Substitutions in a minibinder against the ribonuclease P protein component

The target was the ribonuclease P protein component from Chromatiaceae.

Target sequence: MFAEPKRTGKSGFVVLYRYNELEQPRLGLAISKKCARRAVDRNRLKRIVRESFRIHRERLPGVDIVVLCSHGATSHPNRRLFQALEQAWASIRNTACAAS

Starting minibinder sequence: MSKKEKKEEEELRKEMWKAVFENLFEQTRAVENGLITDEEAERNLEMMINIIIEYFKQQGRYELVEEMEEVRAEFRKVMAEVGLSQ

Backbone model:
């Protein structure tokens, strides 16, 4: 059904995902020095992604997700970053709904 | 190409994408656990893809080489996009 990984995300996040045969979502983070030079910035981004995932995981399908950061991610306030991730999770849910 | 052959290629393409994504996922876990760096993870995934390409070339399976080259191109496109913060 899902041969290739899919991509979504905005506002400094690139979100790659592939539906799995498990009943639960799984998260991986690739927050590199290229997008967030300082460790404190990388840790901030990681915490935001993990918290957003924790809050929304029960509404996600069985999907493996990798979140990468890109240009400008560290410059956004936390509110903007959470909003971007919520939109990414919604895109994943909508794609799963359309596929069924 | 026969219907059976098209179905086999589709399943192989799915397995190739699955293998690449699972390796990426495991690399992110290794980085998180402090076992490797971000740069090492990128090199490891690229190396795995290239090893698979060389294996299929040695087998004369050039249709599979083309599929893996598309996977590599997409991987490189994503990595370039996340590196465009300059």
């Amino acid at each position: 059904m899902f041969a290739e990984p899919k991509r979504t995300g905005k506002s400094g996040f690139v979100v790659l995902y592939r539906y799995n045969e498990l009943e639960q979502p799984r998260l991986g983070l690739a927050i590199s020095k290229k997008c967030a030079r300082r460790a404190v910035d990388r840790n901030r981004l990681k915490r935001i992604v993990r918290e957003s995932f924790r809050i929304h995981r029960e509404r996600l399908p069985g999907v493996d997700i990798v979140v990468l950061c890109s240009h400008g991610a560290t410059s956004h306030p936390n509110r903007r970053l959470f909003q971007a991730l919520e939109q990414a999770w919604a895109s994943i849910r909508n794609t799963a709904c359309a596929a069924s | 190409m026969s219907k059976k052959e098209k179905k086999e290629e589709e399943e192989l393409r799915k397995e190739m994408w699955k293998a690449v994504f699972e390796n990426l996922f495991e690399q992110t876990r290794a980085v998180e656990n402090g076992l490797i760096t971000d740069e090492e993870a990128e090199r490891n995934l690229e190396m795995m893809i290239n090893i698979i390409i060389e294996y299929f070339k040695q087998q004369g399976r050039y249709e599979l080489v083309e599929e893996m080259e598309e996977v590599r191109a997409e991987f490189r496109k994503v990595m370039a996009e996340v590196g465009l913060s300059q």

All structures and binding effects were computed rather than measured, and may be in error.

1. T28A+L45V raised predicted affinity over the starting design and became the parent, the design on which further variants were built. In binder helix 1, T28 had rested against target G28 and L29, whereas alanine touched only the glycine. Binder F25 gained a contact with target I65, and binder E32 with target L29. A smaller side chain may let the helix settle closer to this target strand, but its effect was not separated from that of L45V, a helix 2 position with no lasting target contact.

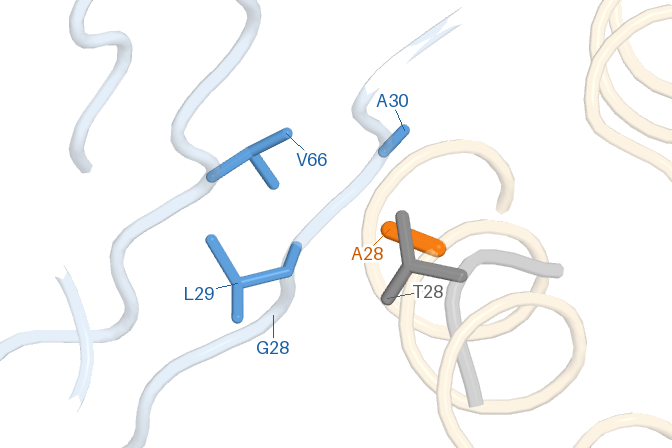
T28A with target G28, L29, A30 and V66, showing the old side chain in gray, the new one in orange and target residues in blue. Throughout, dashed lines are the polar contacts of just the one model drawn; only those that persist from model to model count as bonds in the text.

2. L24E weakened the modelled interaction and was discarded. In helix 1, L24 had made a hydrophobic contact with target V66. The variant could not be placed reliably on the target, so its contacts are unknown, but burying a carboxylate against valine would probably be costly.

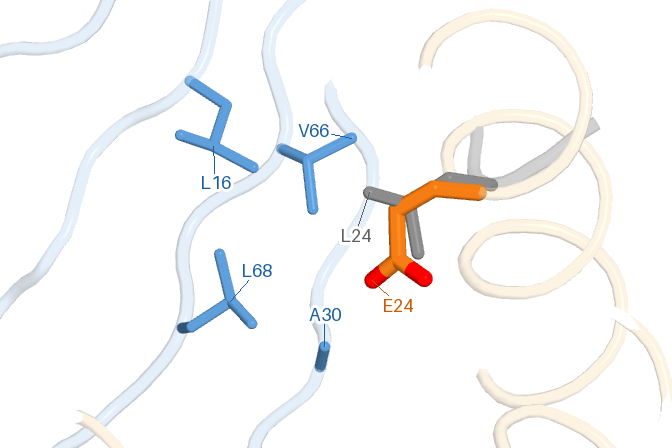
L24E beside target L16, A30, V66 and L68.

3. With E32D, computed binding went up, and the substitution was kept. Aspartate preserved both interactions of this helix 1 position, the packing against target L29 and the salt bridge to target R50. Binder F25 also picked up target G28, and binder V31 reached target A30. Holding the same charge on a shorter side chain may have allowed a closer fit nearby.

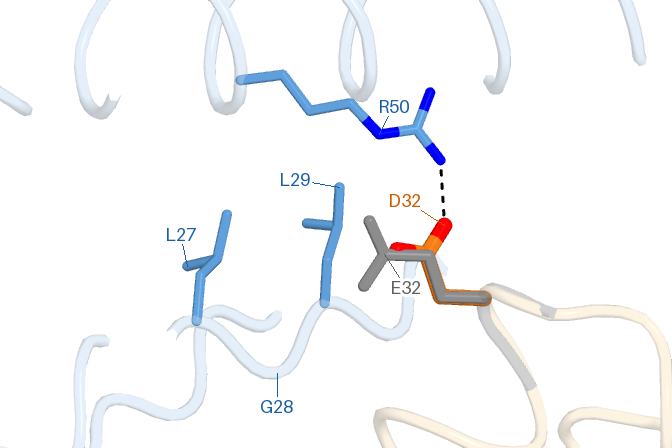
E32D with target L27, G28, L29 and R50.

4. Y62E left predicted affinity about the same, so the parent stood. Neither side chain at this helix 3 position engaged the target consistently. A contact between binder W17 and target F2 disappeared without evident cost.

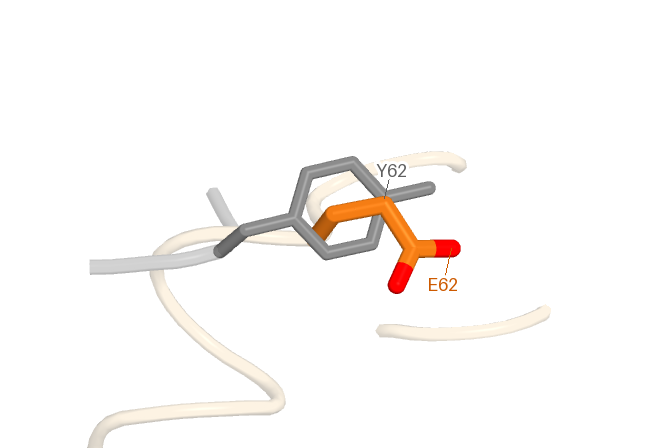
Y62E, with no target residue near enough to draw.

5. D32E+E81K lowered predicted affinity and was dropped. Binder E32 still paired with target R50 but no longer touched target L29. In helix 3, lysine replaced the salt bridge from E81 to target R7 with two neighboring positive charges. Among other shifts, binder K18 approached the like-charged target R18 and binder F25 left target G28. Both substitutions may have contributed, since one undid variant 3 and the other introduced repulsion.

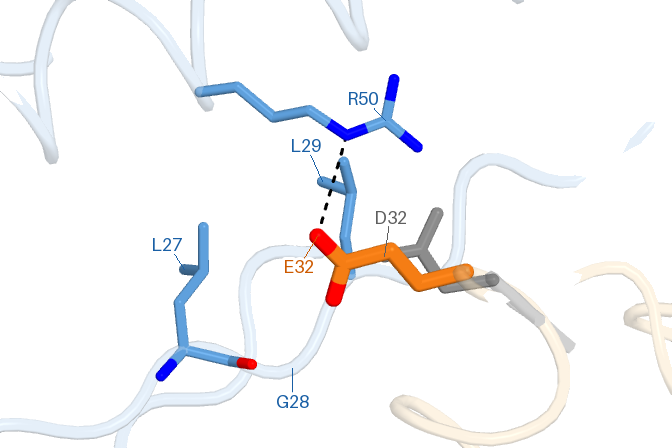
D32E beside target L27, G28, L29 and R50.

6. Computed binding went down with D38S+E81R, and the parent was retained. In helix 2, D38 had packed against target S32 and formed hydrogen bonds with it and with the backbone of target K33, while binder E81 had paired with target R7. Neither replacement held a stable contact, and the binder adopted a different pose. Arginine is a poor partner for target R7, but the loss could not be assigned to either substitution alone.

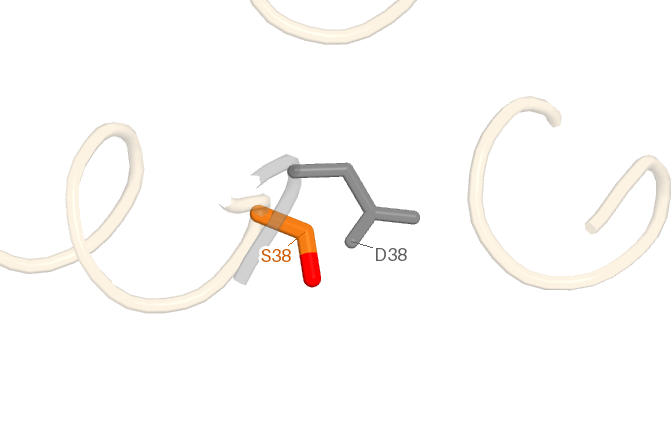
D38S, with the old binder overlaid on the new pose and no target residue close enough to show.

7. K14E+D38A strengthened the modelled interaction, and both were carried forward. Alanine gave up the hydrogen bonds of D38 and lay against target A30 and S32, while binder E39 took over the bond to the target K33 backbone. In helix 1, K14 had lacked a consistent partner, and glutamate only grazed target M1, F2 and A3. Either the compact alanine or the charge reversal near an arginine-rich surface could have helped.

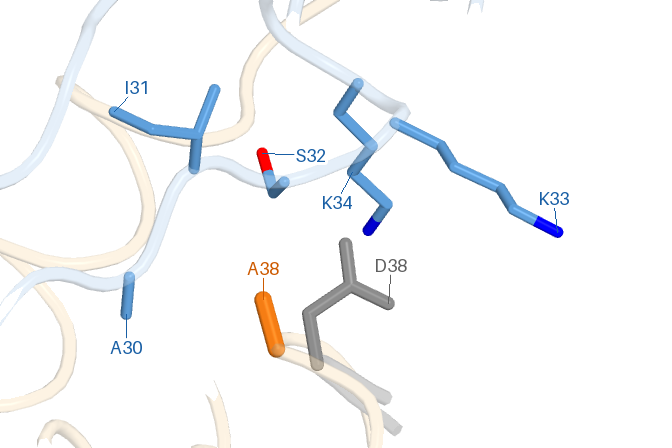
D38A with target A30, I31, S32, K33 and K34.

8. L24I+D32Q made no appreciable difference to computed binding and was not adopted. Isoleucine covered target V66 as leucine had. Glutamine lost the salt bridge to target R50, but residue 32 stayed against target L29 and now formed hydrogen bonds with its backbone. These bonds may have compensated for the lost charge pair, although offsetting effects of the two substitutions could not be excluded.

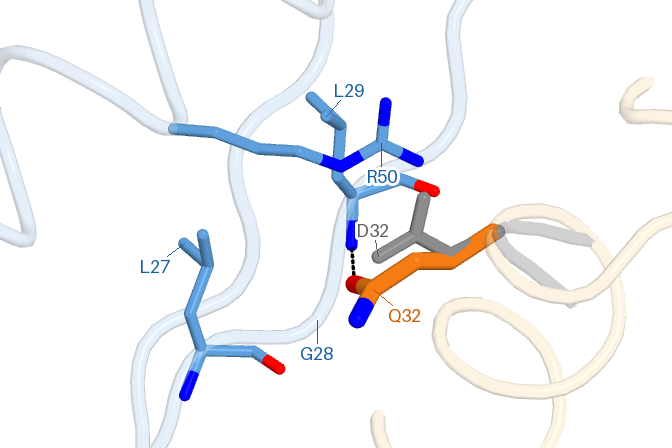
D32Q near target L27, G28, L29 and R50.

9. Predicted affinity decreased with R29K+E39H, which was set aside. Binder R29 in helix 1 had bonded to the backbone of target L27, and binder E39 in helix 2 to that of target K33. Both hydrogen bonds were lost: lysine sat near the positive target R26, and histidine found no regular partner. Either loss could explain the decrease, which came despite a new contact between binder L84 and target S32.

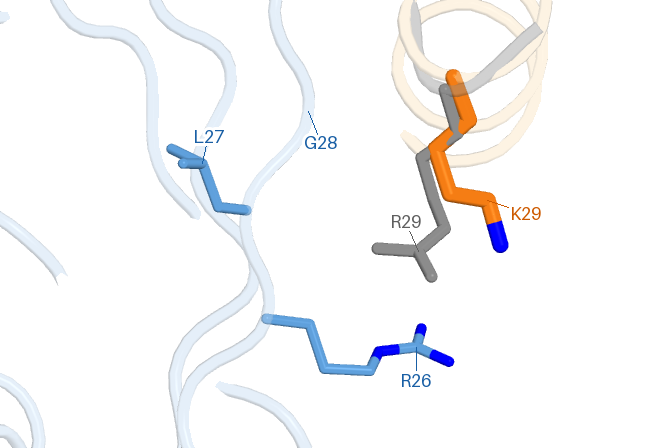
R29K beside target R26, L27 and G28.

10. V82A increased predicted affinity and gave the next parent. Valine in helix 3 had touched target V14, L68 and C69. Alanine kept only L68 of these, but its backbone formed a hydrogen bond to target S32, and binder L84 came to rest on that serine too. The smaller side chain probably let the end of the helix sit better against the target loop.

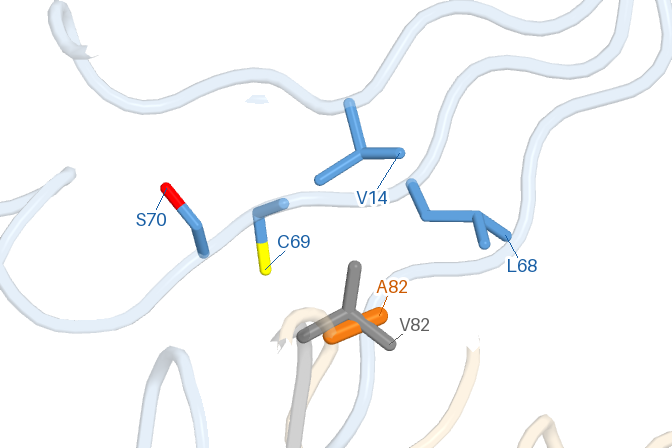
V82A with target V14, L68, C69 and S70.

11. The modelled interaction grew stronger with L35V+V78I, and both entered the parent. Binder loop residue 35 had no persistent target contact in either form. In helix 3, isoleucine met target L16 just as valine had, while binder A38 lost touch with target S32. The extra carbon at position 78 might improve hydrophobic packing, but the contacts did not clearly explain the gain.

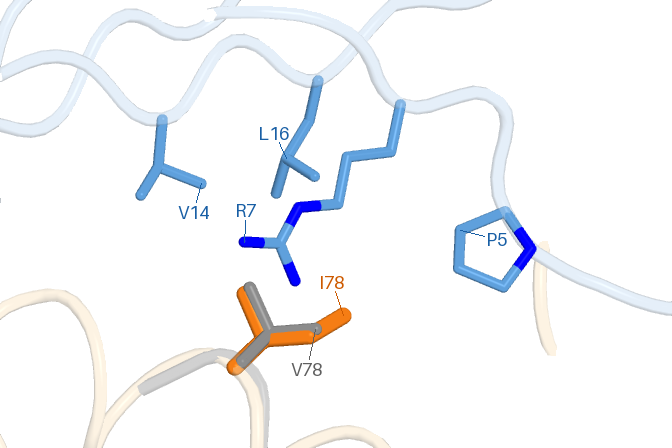
V78I near target P5, R7, V14 and L16.

12. K7E+A82V sharply lowered predicted affinity and was rejected. Position 7 in helix 1 did not engage the target before or after. The restored valine spread across target V14, L68, C69 and S70 but lost the backbone hydrogen bond to target S32. Reversal of variant 10 was the likelier cause, though this pair did not isolate it.

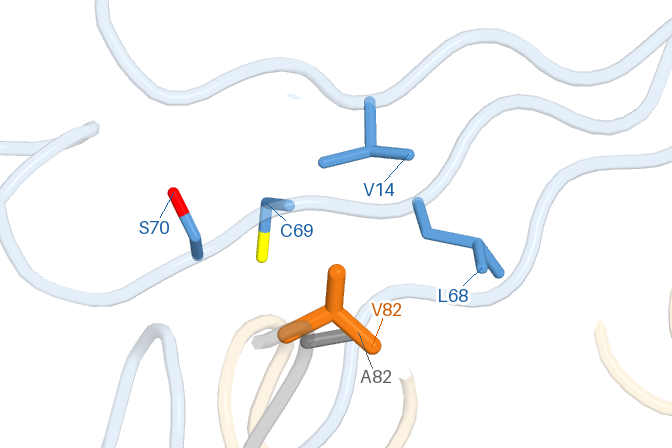
A82V, from K7E+A82V, with target V14, L68, C69 and S70.

13. With A82V alone, computed binding fell steeply, and alanine stayed. Valine added target V14 to the L68 contact and again lost the bond to target S32, while binder A38 left target A30. New contacts from binder W17 and F21 to target residues 3 to 5 did not compensate. This substitution was therefore sufficient for a large predicted loss.

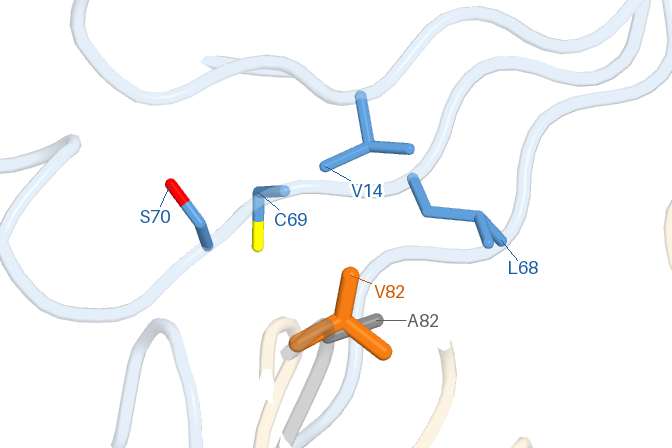
A82V alone, beside target V14, L68, C69 and S70.

14. E66R+A82V made the modelled interaction much weaker and was not kept. Helix 3 residue 66 had no stable target partner with either charge. Valine touched target V14, L68 and C69, while the bond to target S32 and the contact of binder A38 with target A30 were lost. The result resembled that of A82V alone.

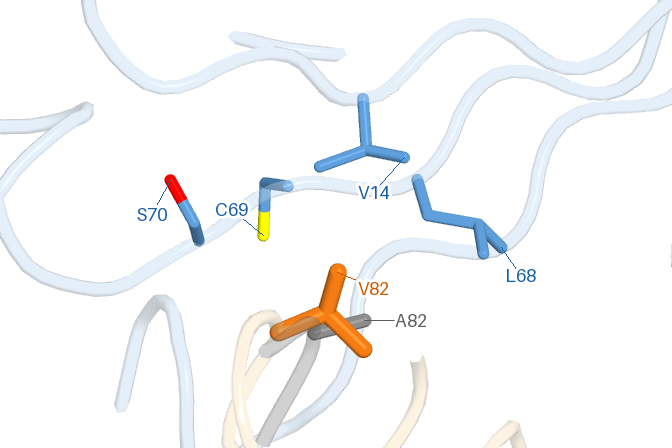
A82V, from E66R+A82V, near target V14, L68, C69 and S70.

15. For K3E+A82V, predicted affinity was lower, leaving the parent in place. Valine lay against target V14 and L68, once more without the bond to target S32. The decline was milder than with A82V alone, a difference the contacts did not explain, since helix 1 residue 3 formed no lasting interaction with the target in either form.

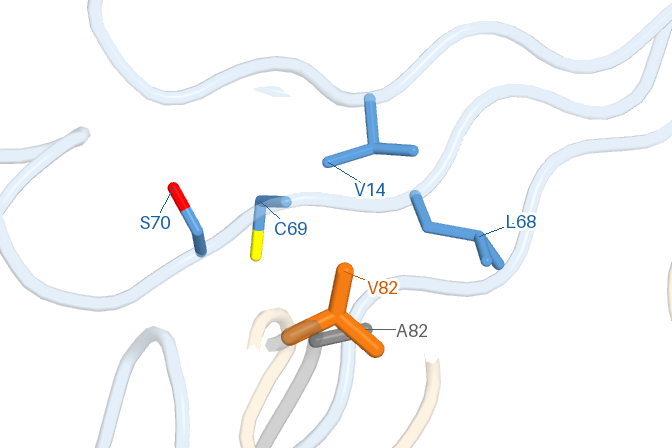
A82V, from K3E+A82V, with target V14, L68, C69 and S70.

16. A82T greatly decreased predicted affinity and was discarded. Threonine reached target V14 and C69 as well as L68, yet kept the backbone hydrogen bond to target S32. Loss of that bond thus could not account for every result at this position. Threonine and valine both branch at the beta carbon, and that bulk may disturb the seating of the binder, whose A38 again lost target A30.

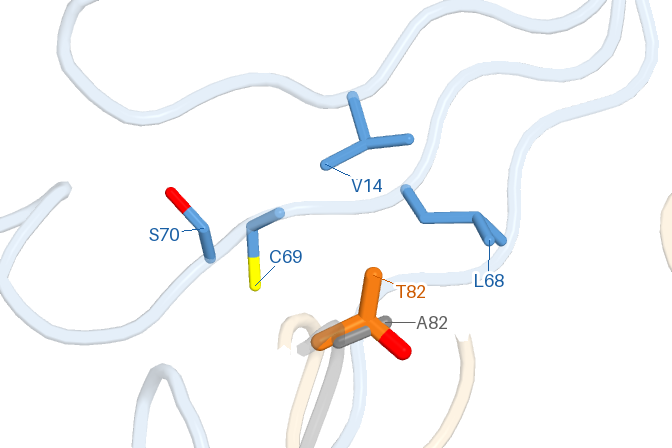
A82T beside target V14, L68, C69 and S70.

17. Computed binding was essentially unchanged by E63N, which was not carried forward. Neither glutamate nor asparagine at this helix 3 site held on to the target, consistent with the charge mattering little there.

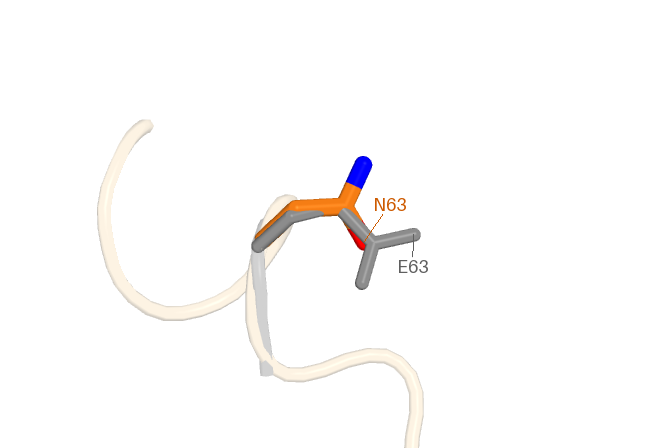
E63N, with no target residue within drawing range.

18. I51A gave about the same predicted affinity as the parent and did not replace it. This helix 2 residue lay outside the interface in both forms, so trimming it removed no target contact.

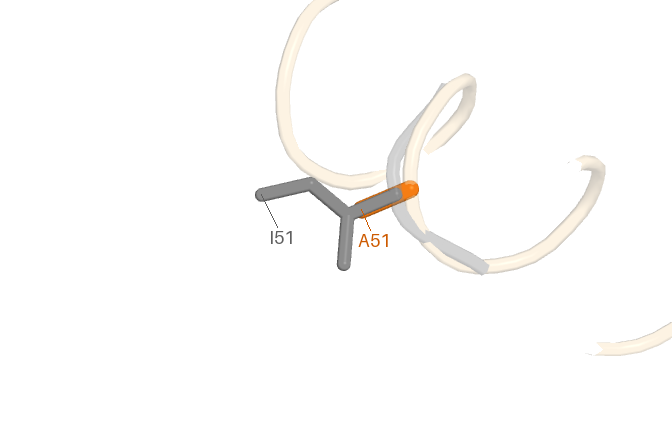
I51A, with no target residue close enough to appear.

19. F25L left the modelled interaction far weaker, and phenylalanine was retained. From helix 1, the ring had spanned target R26, L27, D64, I65 and V66. Leucine lost L27 and I65, and added contacts from binder W17 and F21 near the target's N terminus did not make up for it. A broad aromatic face appears better suited to covering these two strands.

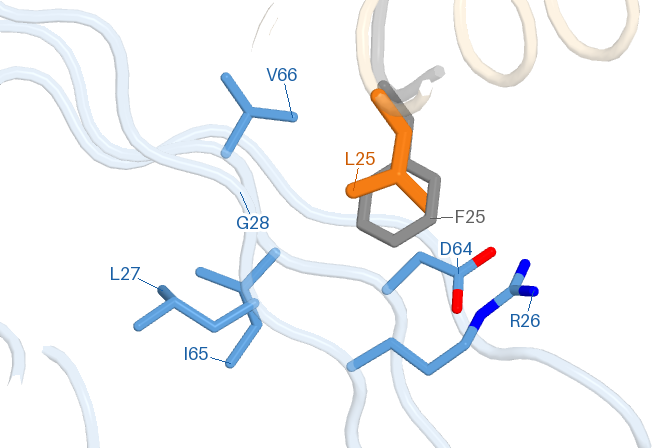
F25L with target R26, L27, G28, D64, I65 and V66.

The best design was variant 11, which carried K14E+T28A+E32D+L35V+D38A+L45V+V78I+V82A. Its predicted affinity was far higher than that of the starting design, and its interface was modelled with confidence.

Final sequence: MSKKEKKEEEELREEMWKAVFENLFEQARAVDNGVITAEEAERNVEMMINIIIEYFKQQGRYELVEEMEEVRAEFRKIMAEAGLSQ

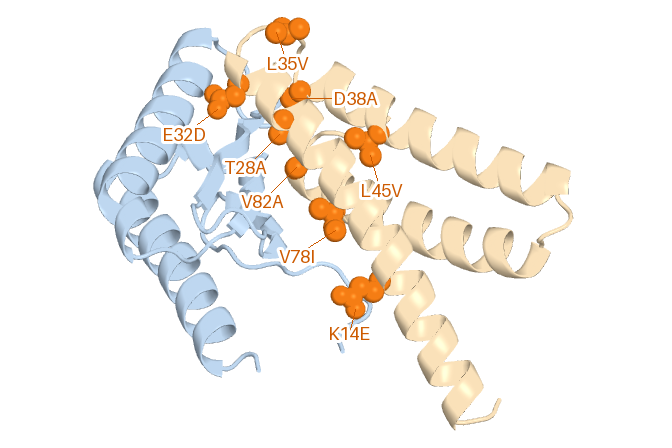
The whole final complex, with the target in pale blue, the binder in pale orange and side chains that differ from the start as orange spheres.

The predictions favored a hydrophobic face of binder helix 1 laid across the target's strands. This meant an aromatic ring at position 25 and an aliphatic side chain at 24, both on target V66. Binder F21, which was never varied, extended the patch to target L16, which binder I78 also met from helix 3. Small residues were favored around this core, most clearly alanine at 82 against target L68. Alanines at 28 and 38, facing target G28 and A30, fitted the same pattern, although each arrived with a second substitution.

At the edges, the predictions favored acidic binder residues: D32 opposite target R50, E81 opposite target R7, E14 paired with target R18 in the final model, and E39 at the target K33 backbone. Of these, only position 32 was varied alone; aspartate outperformed glutamate there, and glutamine was tolerated alongside L24I. The models argued against a charge like glutamate at binder position 24, leucine at 25, and valine or threonine at 82. On the less direct evidence of paired substitutions, they also argued against a positive residue at 81 facing target R7.